Engineer: A helical tyrosine stands out at this site, on a PIN family toxin from a Euzebyaceae toxin-antitoxin system. The binder is a nanobody, numbered sequentially along its chain rather than by an antibody scheme.

The target sequence is: MAEFLVDRSLGRHVVPNAVRAQGHTVHTLWSVYGDAEQDLADTEFLGDAGRHGWAVLTGDMRIRRVAHELAVVEAEGVRMFALPRGHLRGVEQAARFVDNLPAILRACDRPGPYIYAVLRDRIERRWP

The starting nanobody is: QVQLQESGGGLVQAGGSLRLSCAASGSIGRELISDWDRQAPGKQRELVATILHTGTTSYADSVKGRFTISRDNAKNTVYLQMNSLKPEDTAVYYCNALFSFRGRPTQRYWGQGTQVTVSS

Modelled complex:
């Protein structure tokens, strides 16, 4: 059983529930931070993810372009799995994570930091 | 603006029990995440236990089944009940917590630490 944190780009229901149905603990920013998540800096939840051993699921790859956030991923050893395209609907997003869950879990046996792209039928490390 | 004070540390024989307290005071908002960490001499700080505002708890493998984290909202205090203590549990224990506030960003606070020593 693995433990995940789903960021706000993946919503509160469709993706989290699909991964939970596979037998894993899934946190959302809402379940951890409540109303405070609306003003929460991304560096804060990334720090908490690294600190608490939550692998991060996200709907996009933009964090690689944001230096101060990437620095937290590196410093805290965050294990991140991101959809490389931002146009998928919630059900399609869930399918991508669930279909690749065996590979995601194998990657999670290694410590971070890393960012993998979650593709239709595989995952690929995109950082470092 | 928020102060966290640990108490309850001390010297105990192996197999014994201690209860640590982390009392929050000042202009406290809503406590979102509360952690207990520990640091033994010459070792890196280790996350020991977590309680979320939802009541969800988690523990490091090394303490699972022996330690219990809990919260008393009326007293603004988080506890760590430590049972079946081993010499390997000897460390300085630190509490820390993330708070949300009306009209201000969330902020994390740390206690000063309390020494736990377990003799064989």
């Amino acid at each position: 059983m693995a433990e995940f944190l789903v960021d706000r780009s993946l919503g509160r229901h469709v993706v989290p529930n699909a991964v939970r149905a596979q037998g894993h603990t899934v946190h959302t920013l809402w379940s951890v931070y409540g109303d405070a998540e609306q003003d929460l800096a991304d560096t804060e939840f990334l720090g908490d993810a690294g600190r608490h051993g939550w692998a991060v699921l996200t709907g996009d790859m933009r964090i690689r372009r944001v230096a101060h956030e990437l620095a937290v991923v590196e410093a805290e050893g965050v294990r991140m799995f991101a959809l490389p395209r931002g146009h998928l609907r919630g059900v399609e997003q869930a399918a991508r994570f669930v279909d690749n869950l065996p590979a995601i879990l194998r990657a999670c046996d290694r410590p971070g930091p890393y960012i993998y792209a979650v593709l239709r039928d595989r995952i690929e490390r995109r950082w470092p | 603006q928020v102060q966290l004070q640990e108490s309850g540390g001390g010297l105990v024989q192996a197999g014994g029990s201690l209860r640590l307290s982390c009392a929050a005071s000042g202009s406290i908002g809503r406590e979102l995440i509360s952690d207990w960490d520990r640091q033994a001499p010459g070792k890196q700080r280790e996350l020991v236990a977590t309680i979320l505002h939802t009541g969800t708890t988690s523990y490091a493998d090394s303490v699972k089944g022996r330690f219990t984290i809990s919260r008393d909202n009326a007293k603004n205090t988080v506890y760590l009940q430590m049972n079946s203590l081993k010499p390997e549990d000897t460390a300085v224990y630190y509490c820390n917590a993330l708070f949300s506030f009306r009209g201000r960003p969330t902020q994390r606070y740390w206690g000063q630490g309390t020494q736990v020593t377990v003799s064989s």

How do they meet?

Analyst: Every structure and outcome here is a computed prediction, with no experimental check. That tyrosine, target Tyr33, lies against binder Leu32, Ile33 and Leu98. Nearby, binder Asp35 and Asp37 form salt bridges with target Arg51, and binder Arg108 forms one with target Asp48.

Engineer: What happens with L52I in CDR2, plus N96E and R108S in CDR3?

Analyst: The variant is predicted to bind far more weakly. Binder Leu52 only grazed target His27, but Asn96 hydrogen-bonded to target Arg51 and Arg108 paired with target Asp48. The variant has no reliable placement, so its contacts are unknown. Adding an acid while removing a positive charge may be costly near Asp48, though no substitution is tested alone.

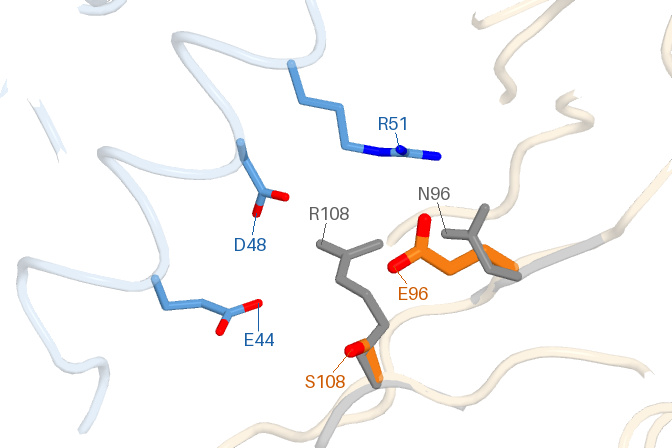
R108S and N96E, overlaid on the earlier pose near target Glu44, Asp48 and Arg51, with old side chains gray, new ones orange and target residues blue. In every panel, a dashed line is a polar contact in that particular model; the discussion ignores those that don't recur across predictions.

Engineer: Back on the starting design, what about L32A in CDR1 with R104E in CDR3?

Analyst: Predicted binding is much stronger, and this becomes the working design. Binder Ala32 still rests on target Tyr33, and Glu104 brushes target Asp39 where arginine had no stable contact. Binder Leu52 now settles against target Val32 and Trp54, although His53 loses hydrogen bonds to the target backbone and binder Asp35 comes close to target Asp48. The nanobody seems to reseat, but neither substitution can take sole credit.

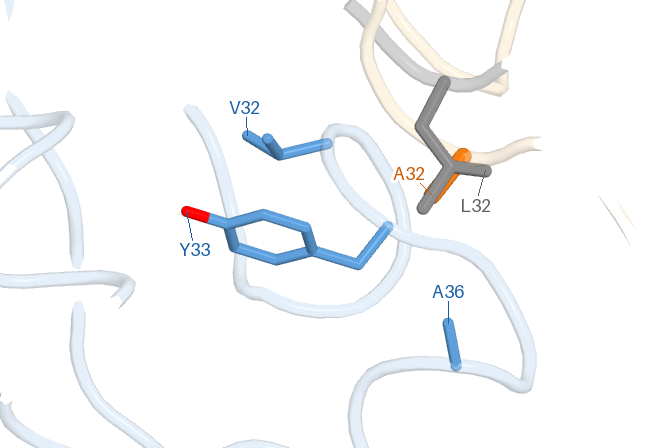
L32A beside target Val32, Tyr33 and Ala36.

Engineer: How does L52Y fare with S100P in CDR3?

Analyst: The pair is predicted to impair binding. Binder Tyr52 keeps leucine's contacts with target Val32 and Trp54 and also reaches His27. Pro100, however, gives up serine's contact with target Ala36. Binder Thr106 loses its hydrogen bonds to the target backbone at Ala36 and Asp39, as does Thr54 at Ser31. Proline may distort CDR3, or tyrosine may be too bulky.

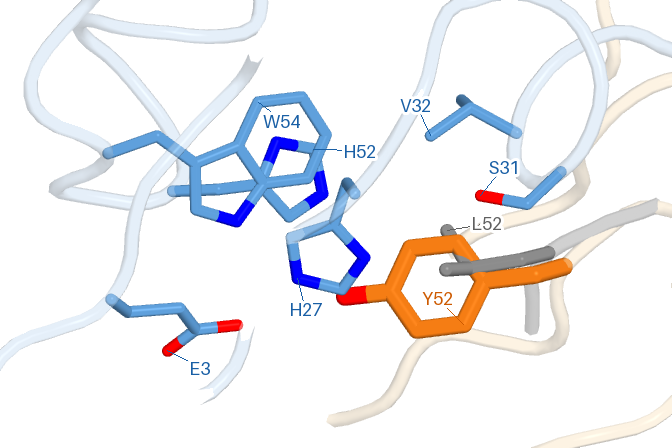
L52Y among target His27, Ser31, Val32, His52 and Trp54.

Engineer: And L52N with S100G?

Analyst: That variant is far inferior by the score. Binder Asn52 hydrogen-bonds to the backbone of target Ser31 and still touches Val32, but leaves Trp54. Gly100 hardly reaches target Ala36, and binder Thr54 loses a hydrogen bond to Ser31. A polar amide is probably a poor substitute for leucine on this nonpolar patch, and glycine may also loosen CDR3.

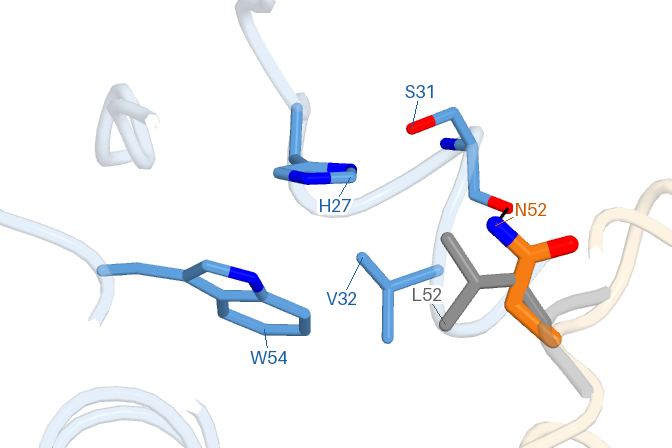
L52N near target His27, Ser31, Val32 and Trp54.

Engineer: What does I33V do alone in CDR1?

Analyst: It is predicted to weaken binding. Binder Val33 touches target Val32 and Tyr33 just as isoleucine does, so the contacts do not explain the drop. With one carbon fewer, valine may fill the space less well.

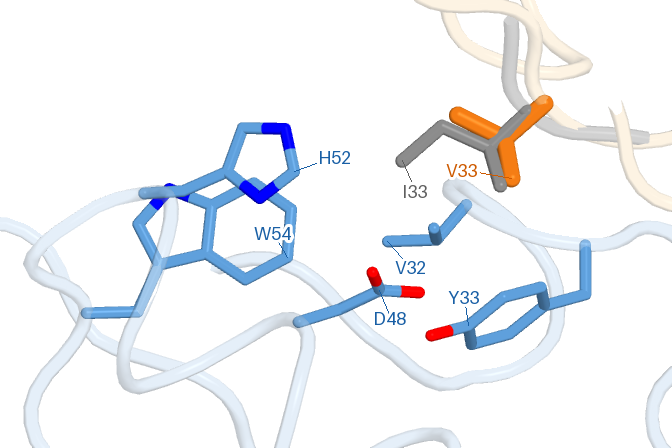
I33V with target Val32, Tyr33, Asp48, His52 and Trp54.

Engineer: What about L98F and R108G, both in CDR3?

Analyst: Predicted binding is much weaker. Binder Phe98 keeps leucine's contacts with target Tyr33 and Leu40 and extends to Glu44 and Asp48. Arg108 forms salt bridges with those acids in the working design, whereas glycine only skims Glu44. Binder Leu47 also leaves target Arg51, and Thr54 loses its hydrogen bonds to Ser31. Plausibly, a nonpolar ring cannot make up for the missing positive charge.

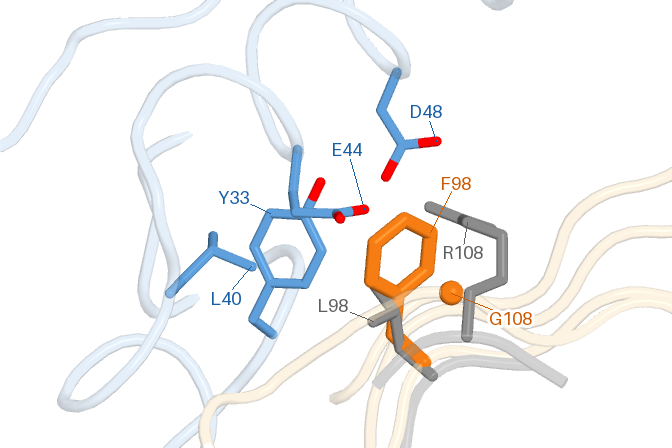
L98F and R108G near target Tyr33, Leu40, Glu44 and Asp48.

Engineer: Suppose I33V comes with L52F and R108Y?

Analyst: Together they are predicted to impair binding greatly. Binder Val33 now loses target Val32, while Phe52 adds target His52 to leucine's contacts. Tyr108 hydrogen-bonds to target Asp48 but cannot replace arginine's salt bridges. Binder Thr50 and Thr54 also lose their hydrogen bonds, to target His52 and Ser31 respectively. I33V is already unfavorable alone, and the lost charge may add to the cost.

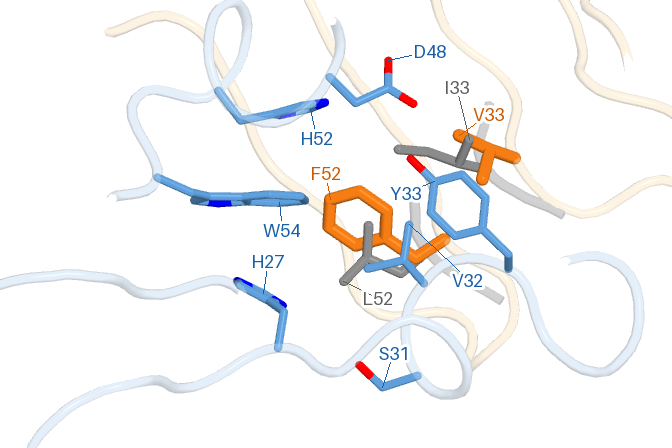
L52F and I33V near target Val32, Tyr33, His52 and Trp54.

Engineer: How about L98Y with T106F in CDR3?

Analyst: Predicted binding is essentially unchanged, so the working design stays. Binder Tyr98 retains target Tyr33 and Leu40 and adds Ala36 and Glu44. Phe106 lies against Ala36 but gives up threonine's hydrogen bonds to the target backbone and its contact with Leu40, while binder Ser100 leaves Ala36. Gains and losses may cancel. With Arg108 retained, a ring at position 98 appears tolerable.

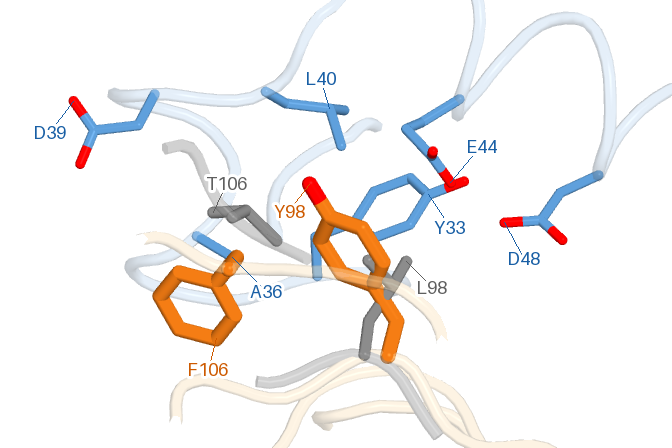
L98Y and T106F near target Tyr33, Ala36, Asp39, Leu40 and Glu44.

Engineer: What does L52A do by itself?

Analyst: The nanobody is predicted to bind far more weakly. Binder Ala52 still touches target Val32 but no longer reaches Trp54. This isolates position 52 and suggests that it needs enough nonpolar length to span both residues.

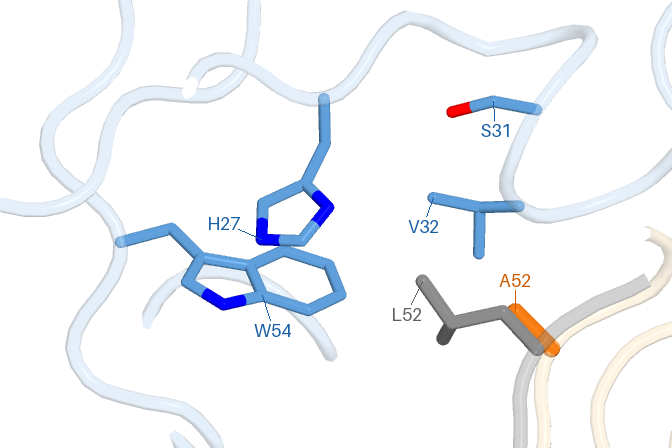
L52A near target His27, Ser31, Val32 and Trp54.

Engineer: And T106S alone?

Analyst: It is about level by the score and is not carried forward. Like threonine, binder Ser106 hydrogen-bonds to the target backbone at Ala36 and Asp39 and touches Leu40, so the methyl group seems dispensable. Binder Thr54 loses a hydrogen bond to target Ser31 without evident cost.

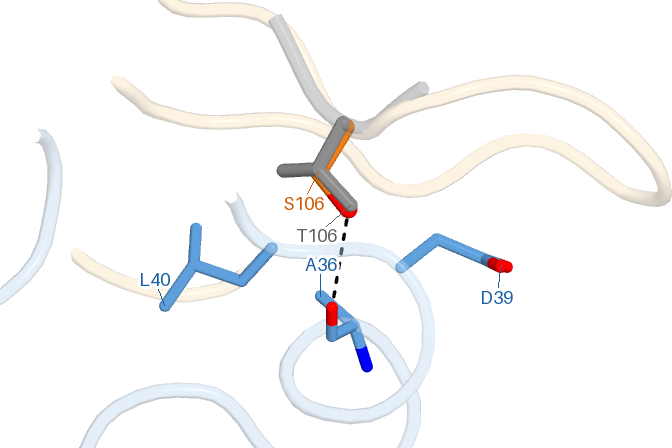
T106S beside target Ala36, Asp39 and Leu40.

Engineer: What comes of D35Q in CDR1?

Analyst: It is predicted to improve binding and joins the working design. Binder Asp35 formed a salt bridge with target Arg51 but sat near the negative charge of target Asp48. Neutral glutamine hydrogen-bonds to both, and relieving the repulsion probably outweighs losing the salt bridge. Binder Ile33 also gains a backbone hydrogen bond with target Val32, while Thr54 loses a hydrogen bond to Ser31.

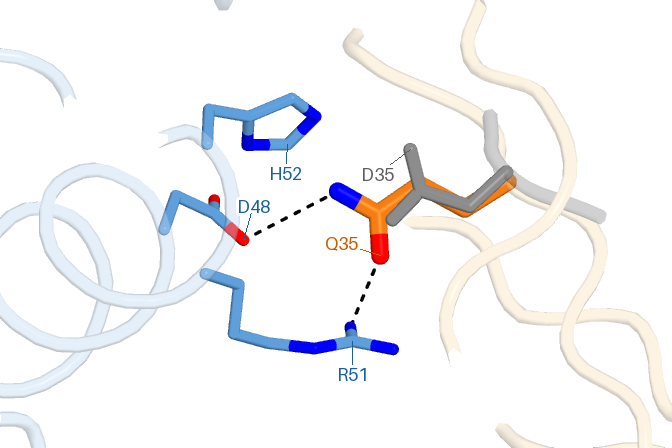
D35Q facing target Asp48, Arg51 and His52.

Engineer: What if A32L is combined with L52Y and T54D in CDR2?

Analyst: Predicted binding falls sharply. In the working design, binder Ala32 meets target Tyr33, Leu52 covers target Val32 and Trp54, and Thr54 pairs its backbone with target Ser31. No dependable pose emerges for the variant, so the cause is unclear. It reverses an earlier accepted substitution, but also adds bulk and charge to CDR2.

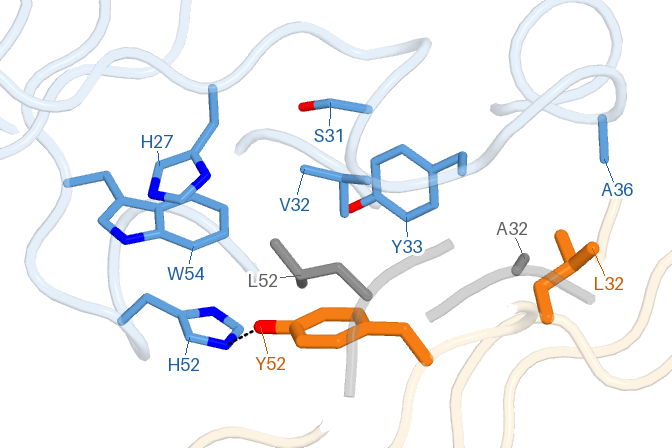
L52Y and A32L near target Val32, Tyr33, Ala36 and Trp54.

Engineer: How do I33W and Q35W fare together?

Analyst: They are much inferior by the score. Binder Trp33 adds target Asp48, His52 and Trp54 to isoleucine's contacts with Val32 and Tyr33, but loses the backbone hydrogen bond to Val32. Trp35 lies against target Asp48, Arg51 and His52 without glutamine's hydrogen bonds, and binder His53 loses its backbone bond to Ser31. The large rings touch more of the target, yet may crowd it and cover charges that need polar partners.

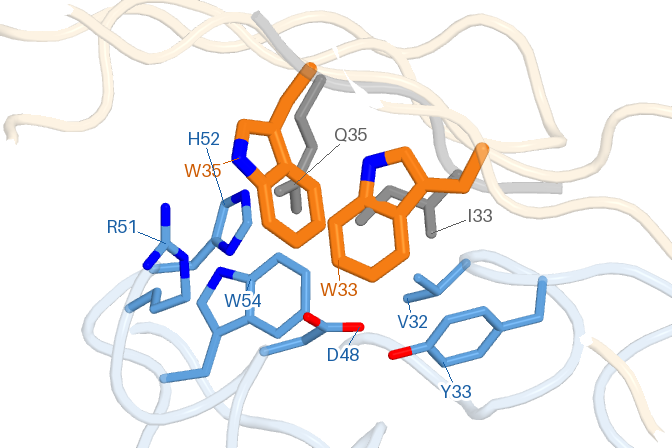
I33W and Q35W near target Val32, Tyr33, Asp48, Arg51 and His52.

Engineer: What about L98G?

Analyst: It is predicted to impair binding severely. Binder Leu98 sits against target Tyr33 and Leu40, and with glycine there the nanobody cannot be placed with confidence. Removing the side chain probably leaves a gap in the nonpolar interface and may make CDR3 more flexible.

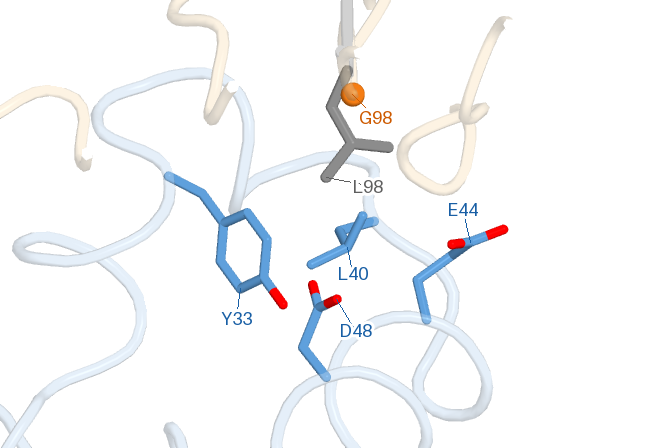
L98G overlaid on the earlier pose, near target Tyr33, Leu40, Glu44 and Asp48.

Engineer: And I33T?

Analyst: Predicted binding is far weaker. Binder Thr33 keeps target Tyr33 but loses both the packing and the backbone hydrogen bond with Val32. Binder Leu52 leaves target Trp54, and binder His53 and Thr54 lose their backbone bonds to Ser31. A smaller, polar side chain here seems to unsettle neighboring CDR2 as well.

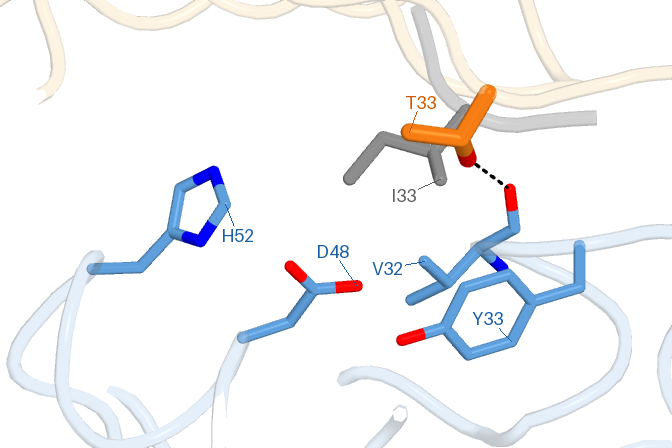
I33T with target Val32, Tyr33, Asp48 and His52.

Engineer: What does T54H do?

Analyst: The variant is predicted to bind more weakly. Binder His54 still touches target Ser31 but lacks threonine's backbone hydrogen bond to it. Binder His53 loses target Trp30 and its own bond to Ser31, and Ile33 loses its bond to Val32, though Leu98 gains target Glu44. The ring may disturb the alignment of the backbones.

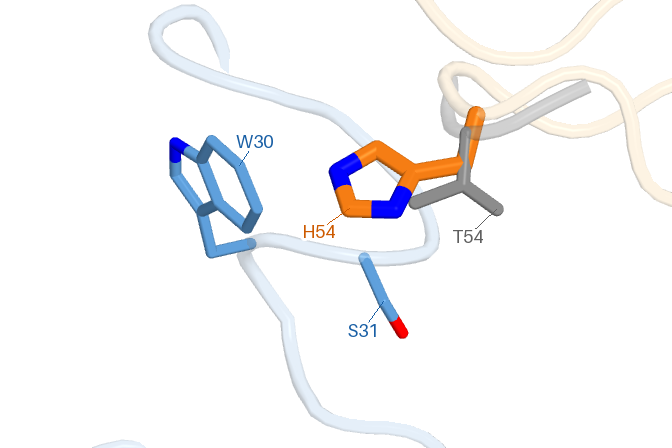
T54H beside target Trp30 and Ser31.

Engineer: And next door, H53R?

Analyst: Arginine is far inferior by the score. Binder His53 nestles against the target from Trp30 to Gly34, with backbone hydrogen bonds to Ser31 and Val32. Arg53 retains only the Val32 bond and contact with Tyr33. Binder Ile33 also leaves Val32, and Thr54 loses its bond to Ser31. A compact ring probably suits this helix end better than a long, charged chain.

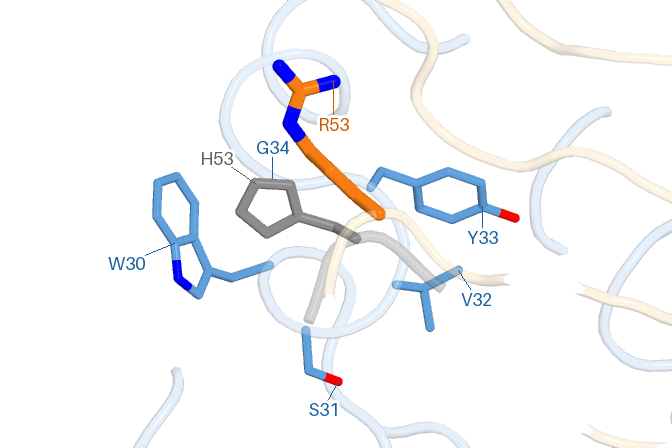
H53R along target Trp30, Ser31, Val32, Tyr33 and Gly34.

Engineer: What about E31V and I33F in CDR1, with L98I?

Analyst: This variant is predicted to bind more tightly, and all three substitutions are kept. Binder Glu31 only grazed target Tyr33, and valine makes no lasting contact. Phe33 retains target Val32 and Tyr33 and reaches Asp48, though the backbone hydrogen bond goes. Ile98 preserves leucine's contacts, and binder Thr106 gains packing against target Ala36. Fuller packing by phenylalanine could explain the gain, but it is not isolated.

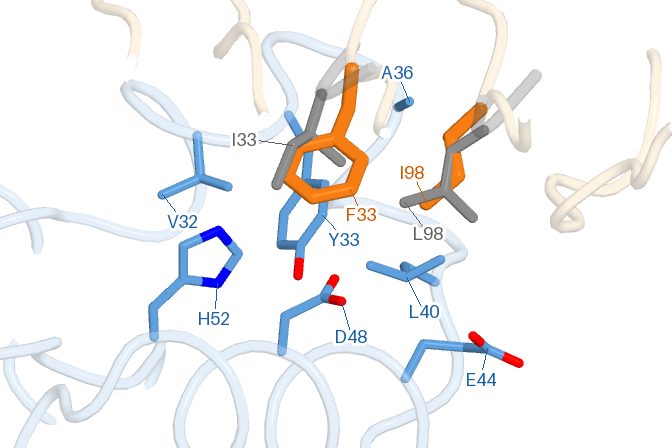
I33F and L98I near target Val32, Tyr33, Leu40 and Asp48.

Engineer: Which design comes out best overall?

Analyst: That last variant, carrying E31V, L32A, I33F, D35Q, L98I and R104E. Its predicted binding is far stronger than the starting design's, and its interface is modelled with confidence.

Its sequence is: QVQLQESGGGLVQAGGSLRLSCAASGSIGRVAFSQWDRQAPGKQRELVATILHTGTTSYADSVKGRFTISRDNAKNTVYLQMNSLKPEDTAVYYCNAIFSFRGEPTQRYWGQGTQVTVSS

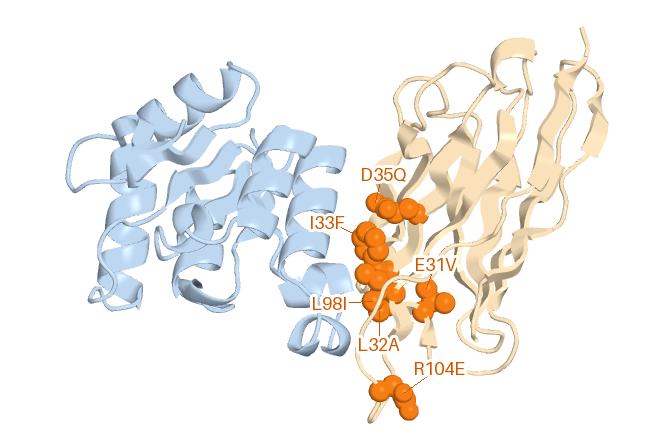
The final complex, with the target pale blue, the binder pale orange and side chains that differ from the start as orange spheres.

Engineer: So what does this target want from a binder?

Analyst: The predictions favor nonpolar packing around target Val32, Tyr33, Leu40 and Trp54. That means phenylalanine or isoleucine at binder position 33, leucine at 52, and leucine or isoleucine at 98, with alanine at 32 present in every improved design. Binder His53 and Thr54 suit the backbone around target Ser31 and Val32, while threonine and serine serve equally at 106.

On the charged side, they favor binder Arg108 facing target Glu44 and Asp48, Asp37 facing target Arg51, and neutral glutamine at 35, where opposite target charges sit together. Every variant lacking Arg108 has much weaker predicted binding, though each carries other substitutions too.

They disfavor shrinking binder positions 33, 52 or 98, arginine at 53, histidine at 54, and tryptophans at 33 and 35 together. Touching more of the target is not enough, particularly when salt bridges or hydrogen bonds are lost in exchange.